Interviewer: The target is a dinitrogenase iron-molybdenum cofactor biosynthesis domain-containing protein from a Desulfurococcaceae archaeon.

Its sequence is: MSIAVLTCKGSIVTSYDEAEELVVYDMDSRTVKLLLKKPSSIEVLEDLFEDQGYDFWVFITTSISEYMREVIEYMGVKVQIVRSGSLREVLEELFVL

The starting minibinder is: NWEVYRINISDDESGEEVLERIKSIHGSLEFLKAVATASSYELRLAGEDEEVVVKAVEDGKEVEVTMTYSQAEALLAAVEKEIARLSQ

Predicted complex (target, then binder):
């Protein structure tokens, strides 16, 4: 199962700092699966990446600190930077809907 | 693009009752797995005194359930049992 996570506020893809939610998108079925509150700790974020079993994970945001990027990439998840836009627009640019 | 179904939970609804209301909207195995994942995640974030909001999406339908911590625990247990039943 190939999963993308997007940092969002409302239906808009934002920076990690601005985001209030993580959107979990299944790239194989091309559907949003989960809307999760942005975690307060790295440990909870780490558990999210470990609990689902996956072939590939990507973390999509408009900007993120170098520290948090390193944390996420250390877990084996690619960080991909995009322009801000609606969730639908960003997903259409990156993946087939 | 998404329809949002906000489920109003009474204080005394059991995990099984909440699960049945969720299933009346969308009851696929994959959706129930998403509900379980969201429930487990949100319970880890919330303090025991805080409300838990569980959100899961399938086929353009979002289910949003606001519950007490204990209700979310009961829901998670009920959903995990149903997933096991359906996976056989």
């Amino acid at each position: 199962m190939s999963i993308a996570v997007l940092t969002c506020k409302g239906s808009i893809v934002t920076s990690y700092d601005e985001a209030e939610e993580l959107v979990v998108y299944d790239m194989d079925s091309r559907t949003v699966k989960l809307l999760l509150k942005k975690p307060s700790s790295i440990e909870v974020l780490e558990d999210l990446f470990e609990d689902q079993g996956y072939d590939f994970w990507v973390f999509i945001t408009t900007s993120i600190s170098e520290y948090m990027r390193e944390v996420i990439e250390y877990m084996g998840v690619k960080v991909q930077i995009v322009r801000s836009g609606s969730l639908r627009e960003v997903l259409e640019e990156l993946f087939v809907l | 693009n998404w329809e949002v179904y906000r489920i109003n939970i009474s204080d005394d609804e059991s995990g099984e009752e909440v699960l049945e209301r969720i299933k009346s909207i969308h009851g696929s195995l994959e959706f129930l797995k998403a509900v379980a994942t969201a429930s487990s995640y949100e319970l880890r974030l919330a303090g025991e005194d805080e409300e838990v909001v569980v959100k899961a999406v399938e086929d353009g339908k979002e289910v949003e359930v606001t519950m007490t911590y204990s209700q979310a625990e009961a829901l998670l247990a009920a959903v995990e049992k149903e997933i096991a039943r359906l996976s056989q």

Designer: All the structures and binding effects here are computed predictions, not measurements.

Interviewer: If I introduce E58Q and E62L into the binder, does binding go down?

Designer: No, predicted binding goes up sharply. Glu62, on the binder's third strand, only grazes the target's Leu35, whereas Leu62 packs against it, a natural pairing of hydrophobic side chains. Position 58, on the second strand, makes no lasting contact either way. Elsewhere, binder Lys55 gains a backbone hydrogen bond to Leu35, and binder Arg44 stops packing against target Asp47. The leucine is the likelier contributor, though the swaps come together. This variant becomes the parent sequence.

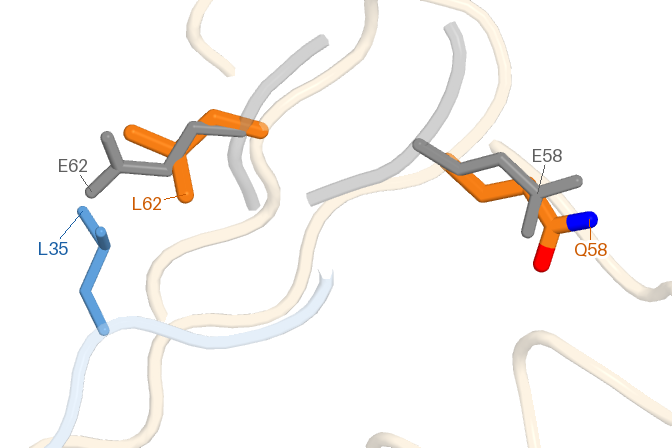
E62L and E58Q with target Leu35, showing old side chains in gray, new ones in orange and the target's residues in blue. Each close-up shows one of several predicted models, with close polar atoms joined by dashes; some don't hold up in repeat predictions, and the text doesn't count them.

Interviewer: Is the effect of K55R, V57T and L62A on affinity positive, negative or null?

Designer: Strongly negative in the prediction, with no reliable pose. In the parent sequence, Lys55 forms a salt bridge with target Glu21 and joins Leu62 against target Leu35, while Val57 rests on target Val32 and Lys33. Alanine is shorter and threonine more polar, so hydrophobic contact probably suffers, but I can't separate the three swaps. None is kept.

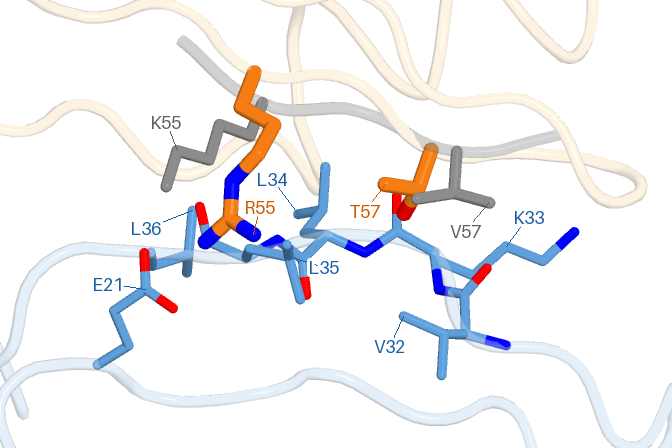
K55R and V57T, overlaid on the parent pose, with target Glu21 and Val32 through Leu36.

Interviewer: How does a variant with Y41F and R44E bind compared with the parent sequence?

Designer: It is predicted to bind much more weakly, so both swaps are dropped. They sit on the binder's second helix. Phe41 keeps the tyrosine's packing against target Leu36, Pro39, Val44 and Leu48, but lacks the hydroxyl and loses the hydrogen bond to the backbone of target Lys37. Glu44 replaces a salt bridge to target Asp47 with two neighboring negative charges. Either change could contribute.

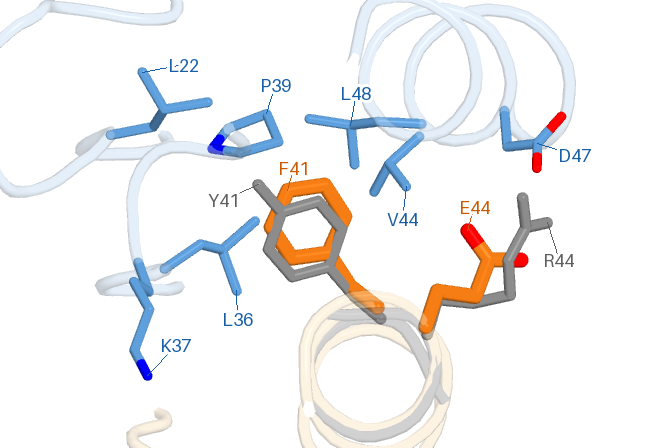
Y41F and R44E with target Leu36, Lys37, Pro39, Val44, Asp47 and Leu48.

Interviewer: If A34D were the only difference, would binding remain the same?

Designer: No, modelled binding falls steeply, and the parent sequence stays. Ala34, on the second helix, just brushes target Leu34. A charge beside that leucine may be costly, but the variant has no dependable pose to show it.

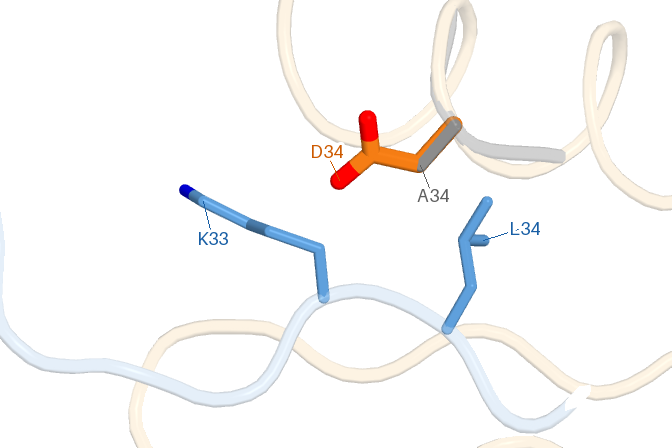
A34D, overlaid on the parent pose, with target Lys33 and Leu34.

Interviewer: How would G15A, A34D and Q58E together change engagement with the target?

Designer: They strengthen predicted engagement, and all three enter the parent sequence. Here Asp34 packs against target Lys33, forms a salt bridge with it and hydrogen-bonds to target Tyr54, polar contacts that alanine's side chain cannot offer. Neither position 15, on the first helix, nor position 58, now glutamate again, holds a steady contact before or after. The contacts don't explain why the aspartate fares so differently in their company.

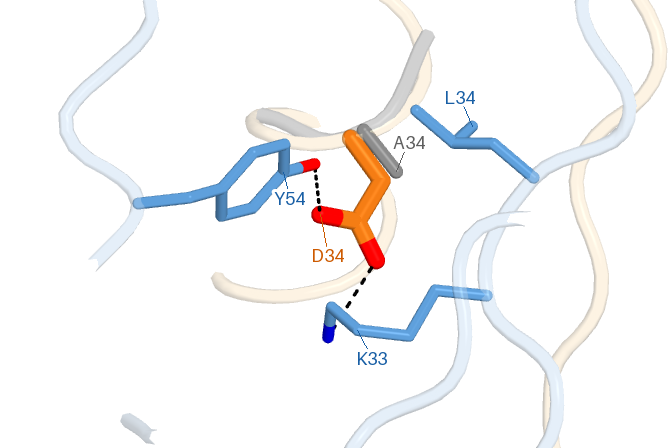
A34D with target Lys33, Leu34 and Tyr54.

Interviewer: So if I introduce L45N, does binding go down?

Designer: No, it is predicted to go up. Leu45, on the second helix, lies against the target's Lys37, Pro39, Ser40 and Val44. Asn45 retains the packing with Pro39 and Val44 and adds hydrogen bonds to the target backbone at Lys37, Lys38 and Ser40, plus the Ser40 side chain. A small amide seems well suited to the polar groups along this loop. The swap joins the parent sequence.

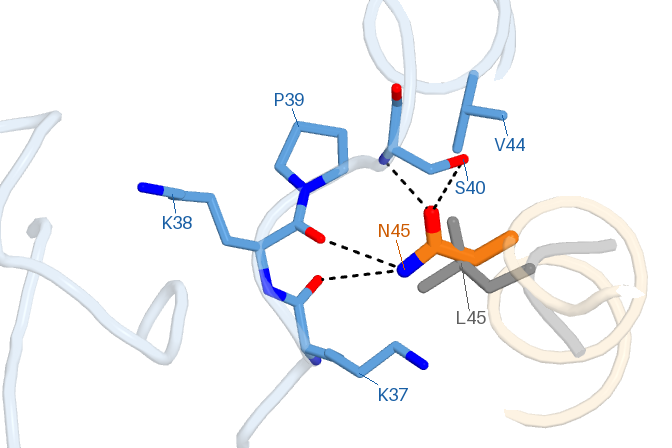
L45N with target Lys37 through Ser40 and Val44.

Interviewer: Is the effect of D34Y, T37Q and E42D positive, negative or null?

Designer: The computed effect is heavily negative, so none carries forward. In the parent's second helix, Asp34 pairs with target Lys33, Thr37 nestles among target Leu34, Gln52 and Tyr54, and Glu42 hydrogen-bonds to the backbone of target Lys37. The swaps remove a charge, add bulk and shorten a side chain's reach. Without a trustworthy pose, each is only a possible cause.

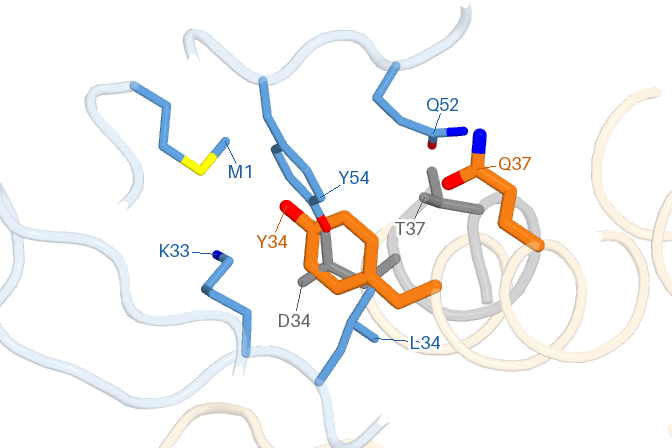
D34Y and T37Q, overlaid on the parent pose, with target Lys33, Leu34, Gln52 and Tyr54.

Interviewer: Describe how a variant with T37I and A56V binds.

Designer: Far more weakly than the parent sequence, by prediction, and it is set aside. The binder shifts. Ile37 holds none of threonine's contacts, and Val56, on the second strand, loses alanine's light touch on target Lys33 and Leu34. Binder Ala38 also comes off Leu34, and binder Tyr41 off target Pro39. Perhaps the larger side chains don't fit the original arrangement.

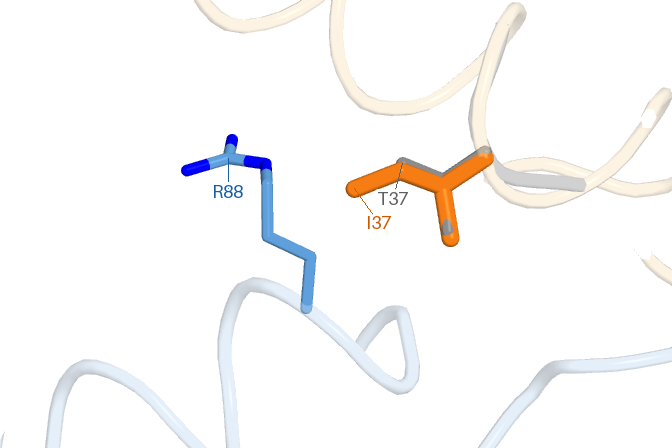
T37I, with the earlier binder overlaid on the variant's pose and target Arg88 drawn.

Interviewer: With A38M as the only difference, would binding remain the same?

Designer: No, I expect a large decrease, so alanine stays. Ala38 sits on the second helix directly against target Leu34. The variant cannot be placed with confidence, which may mean there is too little room for a long methionine.

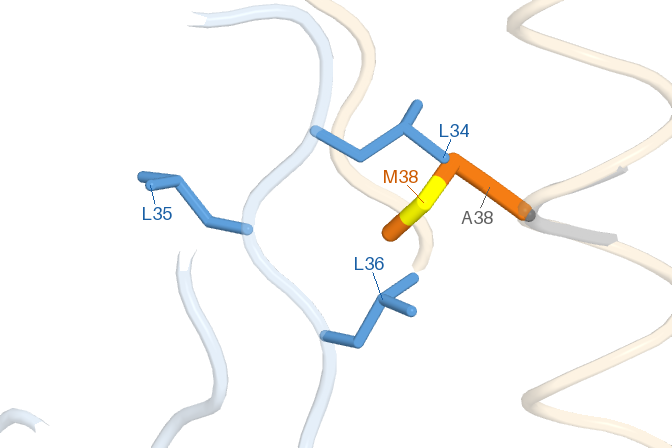
A38M, overlaid on the parent pose, with target Leu34, Leu35 and Leu36.

Interviewer: How would N45D and V57P change engagement?

Designer: They greatly weaken modelled engagement, and neither is kept. Asp45 gains a salt bridge to target Lys37 and still bonds to target Ser40, but loses the bonds to the Lys37 and Lys38 backbone. Unlike an amide, a carboxylate cannot donate hydrogen bonds. Pro57 touches target Val32, Lys33 and Leu34, but has no backbone NH, and valine's backbone bond to Lys33 disappears. Either missing donor might account for the decline.

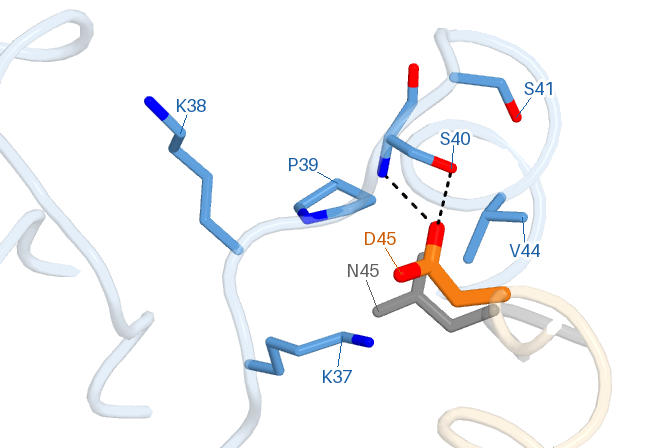
N45D with target Lys37 through Ser41 and Val44.

Interviewer: If I introduce T37L, does binding go down?

Designer: Yes, predicted binding drops a long way, and no convincing pose emerges. Threonine is small and partly polar, which appears to suit the mixed surface of target Leu34, Gln52 and Tyr54 better than a larger, purely hydrophobic side chain. Thr37 stays.

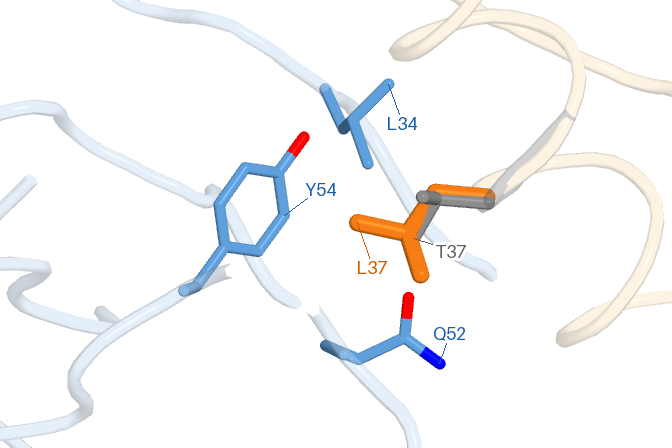
T37L, overlaid on the parent pose, with target Leu34, Gln52 and Tyr54.

Interviewer: Are K55H and L62V together positive, negative or null for affinity?

Designer: Very negative, as computed, and the parent sequence stands. The pose is uncertain, so I can only infer why. Histidine is shorter than lysine and mostly neutral, making it a poor partner for target Glu21, while valine may fall short of target Leu35, which Leu62 reaches.

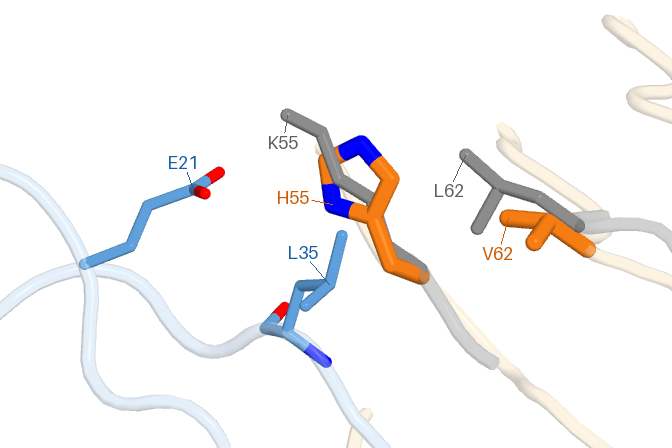
K55H and L62V, overlaid on the parent pose, with target Glu21 and Leu35.

Interviewer: How does a variant with T37L and V57L compare with the parent sequence?

Designer: It is expected to bind far more weakly and is not kept. The binder docks differently: position 37 leaves the target's Leu34, Gln52 and Tyr54 for Glu21 and Leu35, while position 57 trades the target's Val32 and its Lys33 backbone bond for Leu34. Since T37L is already costly alone, this says little about V57L.

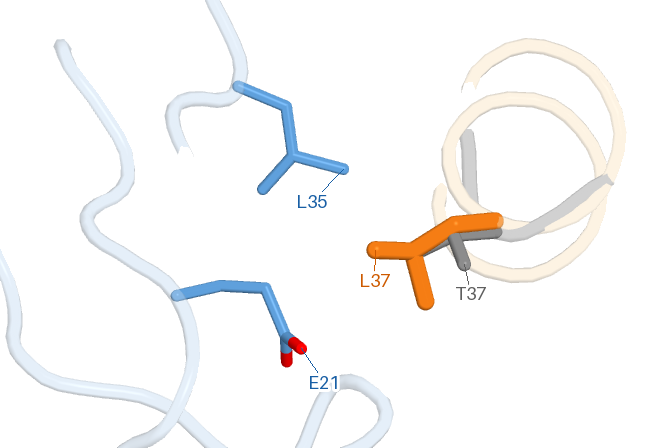
T37L, with the earlier binder overlaid on the variant's pose, beside target Glu21 and Leu35.

Interviewer: If N45A were the only swap, would binding remain the same?

Designer: No, predicted binding decreases greatly, with no clear placement for the binder. Alanine can't make asparagine's side-chain hydrogen bonds to the target loop, and it offers much less packing surface than the original leucine. Lacking both probably explains the result. Asn45 stays.

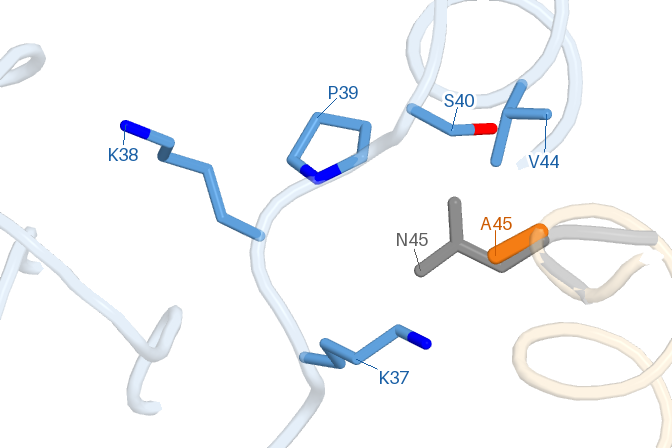
N45A, overlaid on the parent pose, with target Lys37 through Ser40 and Val44.

Interviewer: How would E30M and E42Q change engagement?

Designer: They weaken it severely in the prediction, so both are left behind. Glu30, on the second helix, sits near the like-charged target Asp26 but forms a salt bridge with target Lys33, and methionine would remove attraction and repulsion alike. Gln42 could in principle still hydrogen-bond to the backbone of target Lys37. With no reliable pose, the cause remains open.

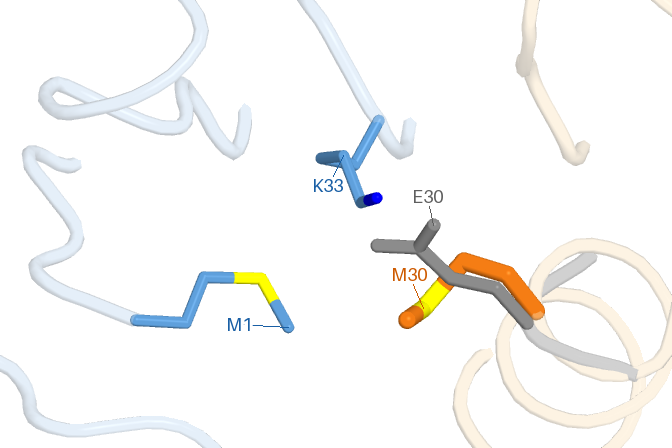
E30M, overlaid on the parent pose, with target Met1 and Lys33.

Interviewer: If I introduce R44D, does binding go down?

Designer: No, predicted binding holds roughly steady, and the parent sequence is unchanged. Arg44 rests against target Asp47 and, in this parent, forms a salt bridge with target Asp51. Asp44 gives up both and puts a negative charge near Asp47, while binder Tyr41 gains packing against target Lys37. Those contacts don't explain the tolerance. It hints that Y41F was the costlier half of the earlier pairing with R44E, though both the acid and the parent differ.

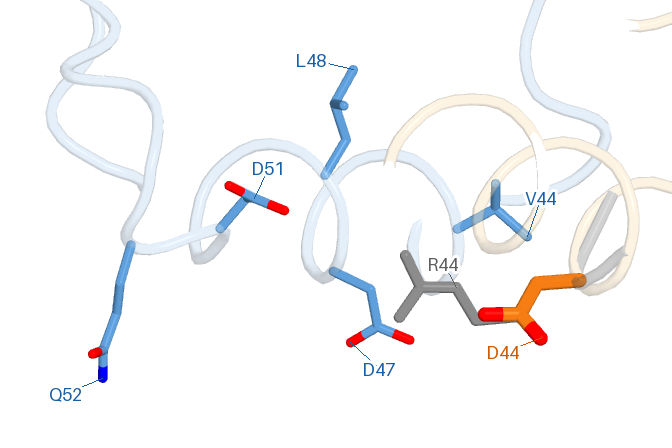
R44D with target Val44, Asp47, Leu48, Asp51 and Gln52.

Interviewer: Which design comes out best overall?

Designer: The one carrying G15A, A34D, L45N and E62L. It is predicted to bind far better than the starting design, with a confidently modelled interface.

Its sequence is: NWEVYRINISDDESAEEVLERIKSIHGSLEFLKDVATASSYELRNAGEDEEVVVKAVEDGKLVEVTMTYSQAEALLAAVEKEIARLSQ

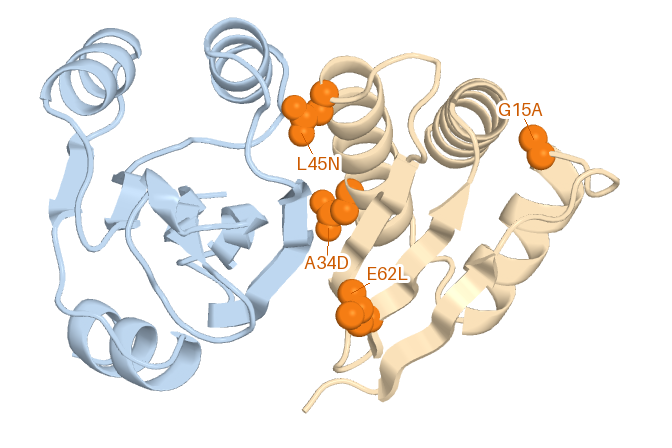
The whole final complex, with the target in pale blue, the binder in pale orange and side chains that differ from the start as orange spheres.

Interviewer: What does this target want from a binder?

Designer: The predictions favor a binder that pairs with the target strand from Val32 to Leu35 and covers its hydrophobic side chains. Binder Val57 and Lys55 supply backbone hydrogen bonds and packing, Lys55 offers a positive charge to target Glu21, and Leu62 adds hydrophobic cover for Leu35.

On the binder's second helix, they favor small residues, Thr37 and Ala38, against target Leu34. Tyr41 brings both a ring and a hydroxyl, Glu42 reaches the target backbone, and Asn45 provides an amide for the target's Lys37 to Ser40 stretch. Glu30 and Asp34 pair with target Lys33, although Asp34 is favored only alongside G15A and Q58E. Position 44 appears not to need its positive charge.

The predictions argue most directly against extra bulk at 37 or 38 and alanine at 45. From combined swaps, and so less certainly, they also discourage removing the hydroxyl at 41, replacing Lys55, putting proline at 57 or shortening Leu62.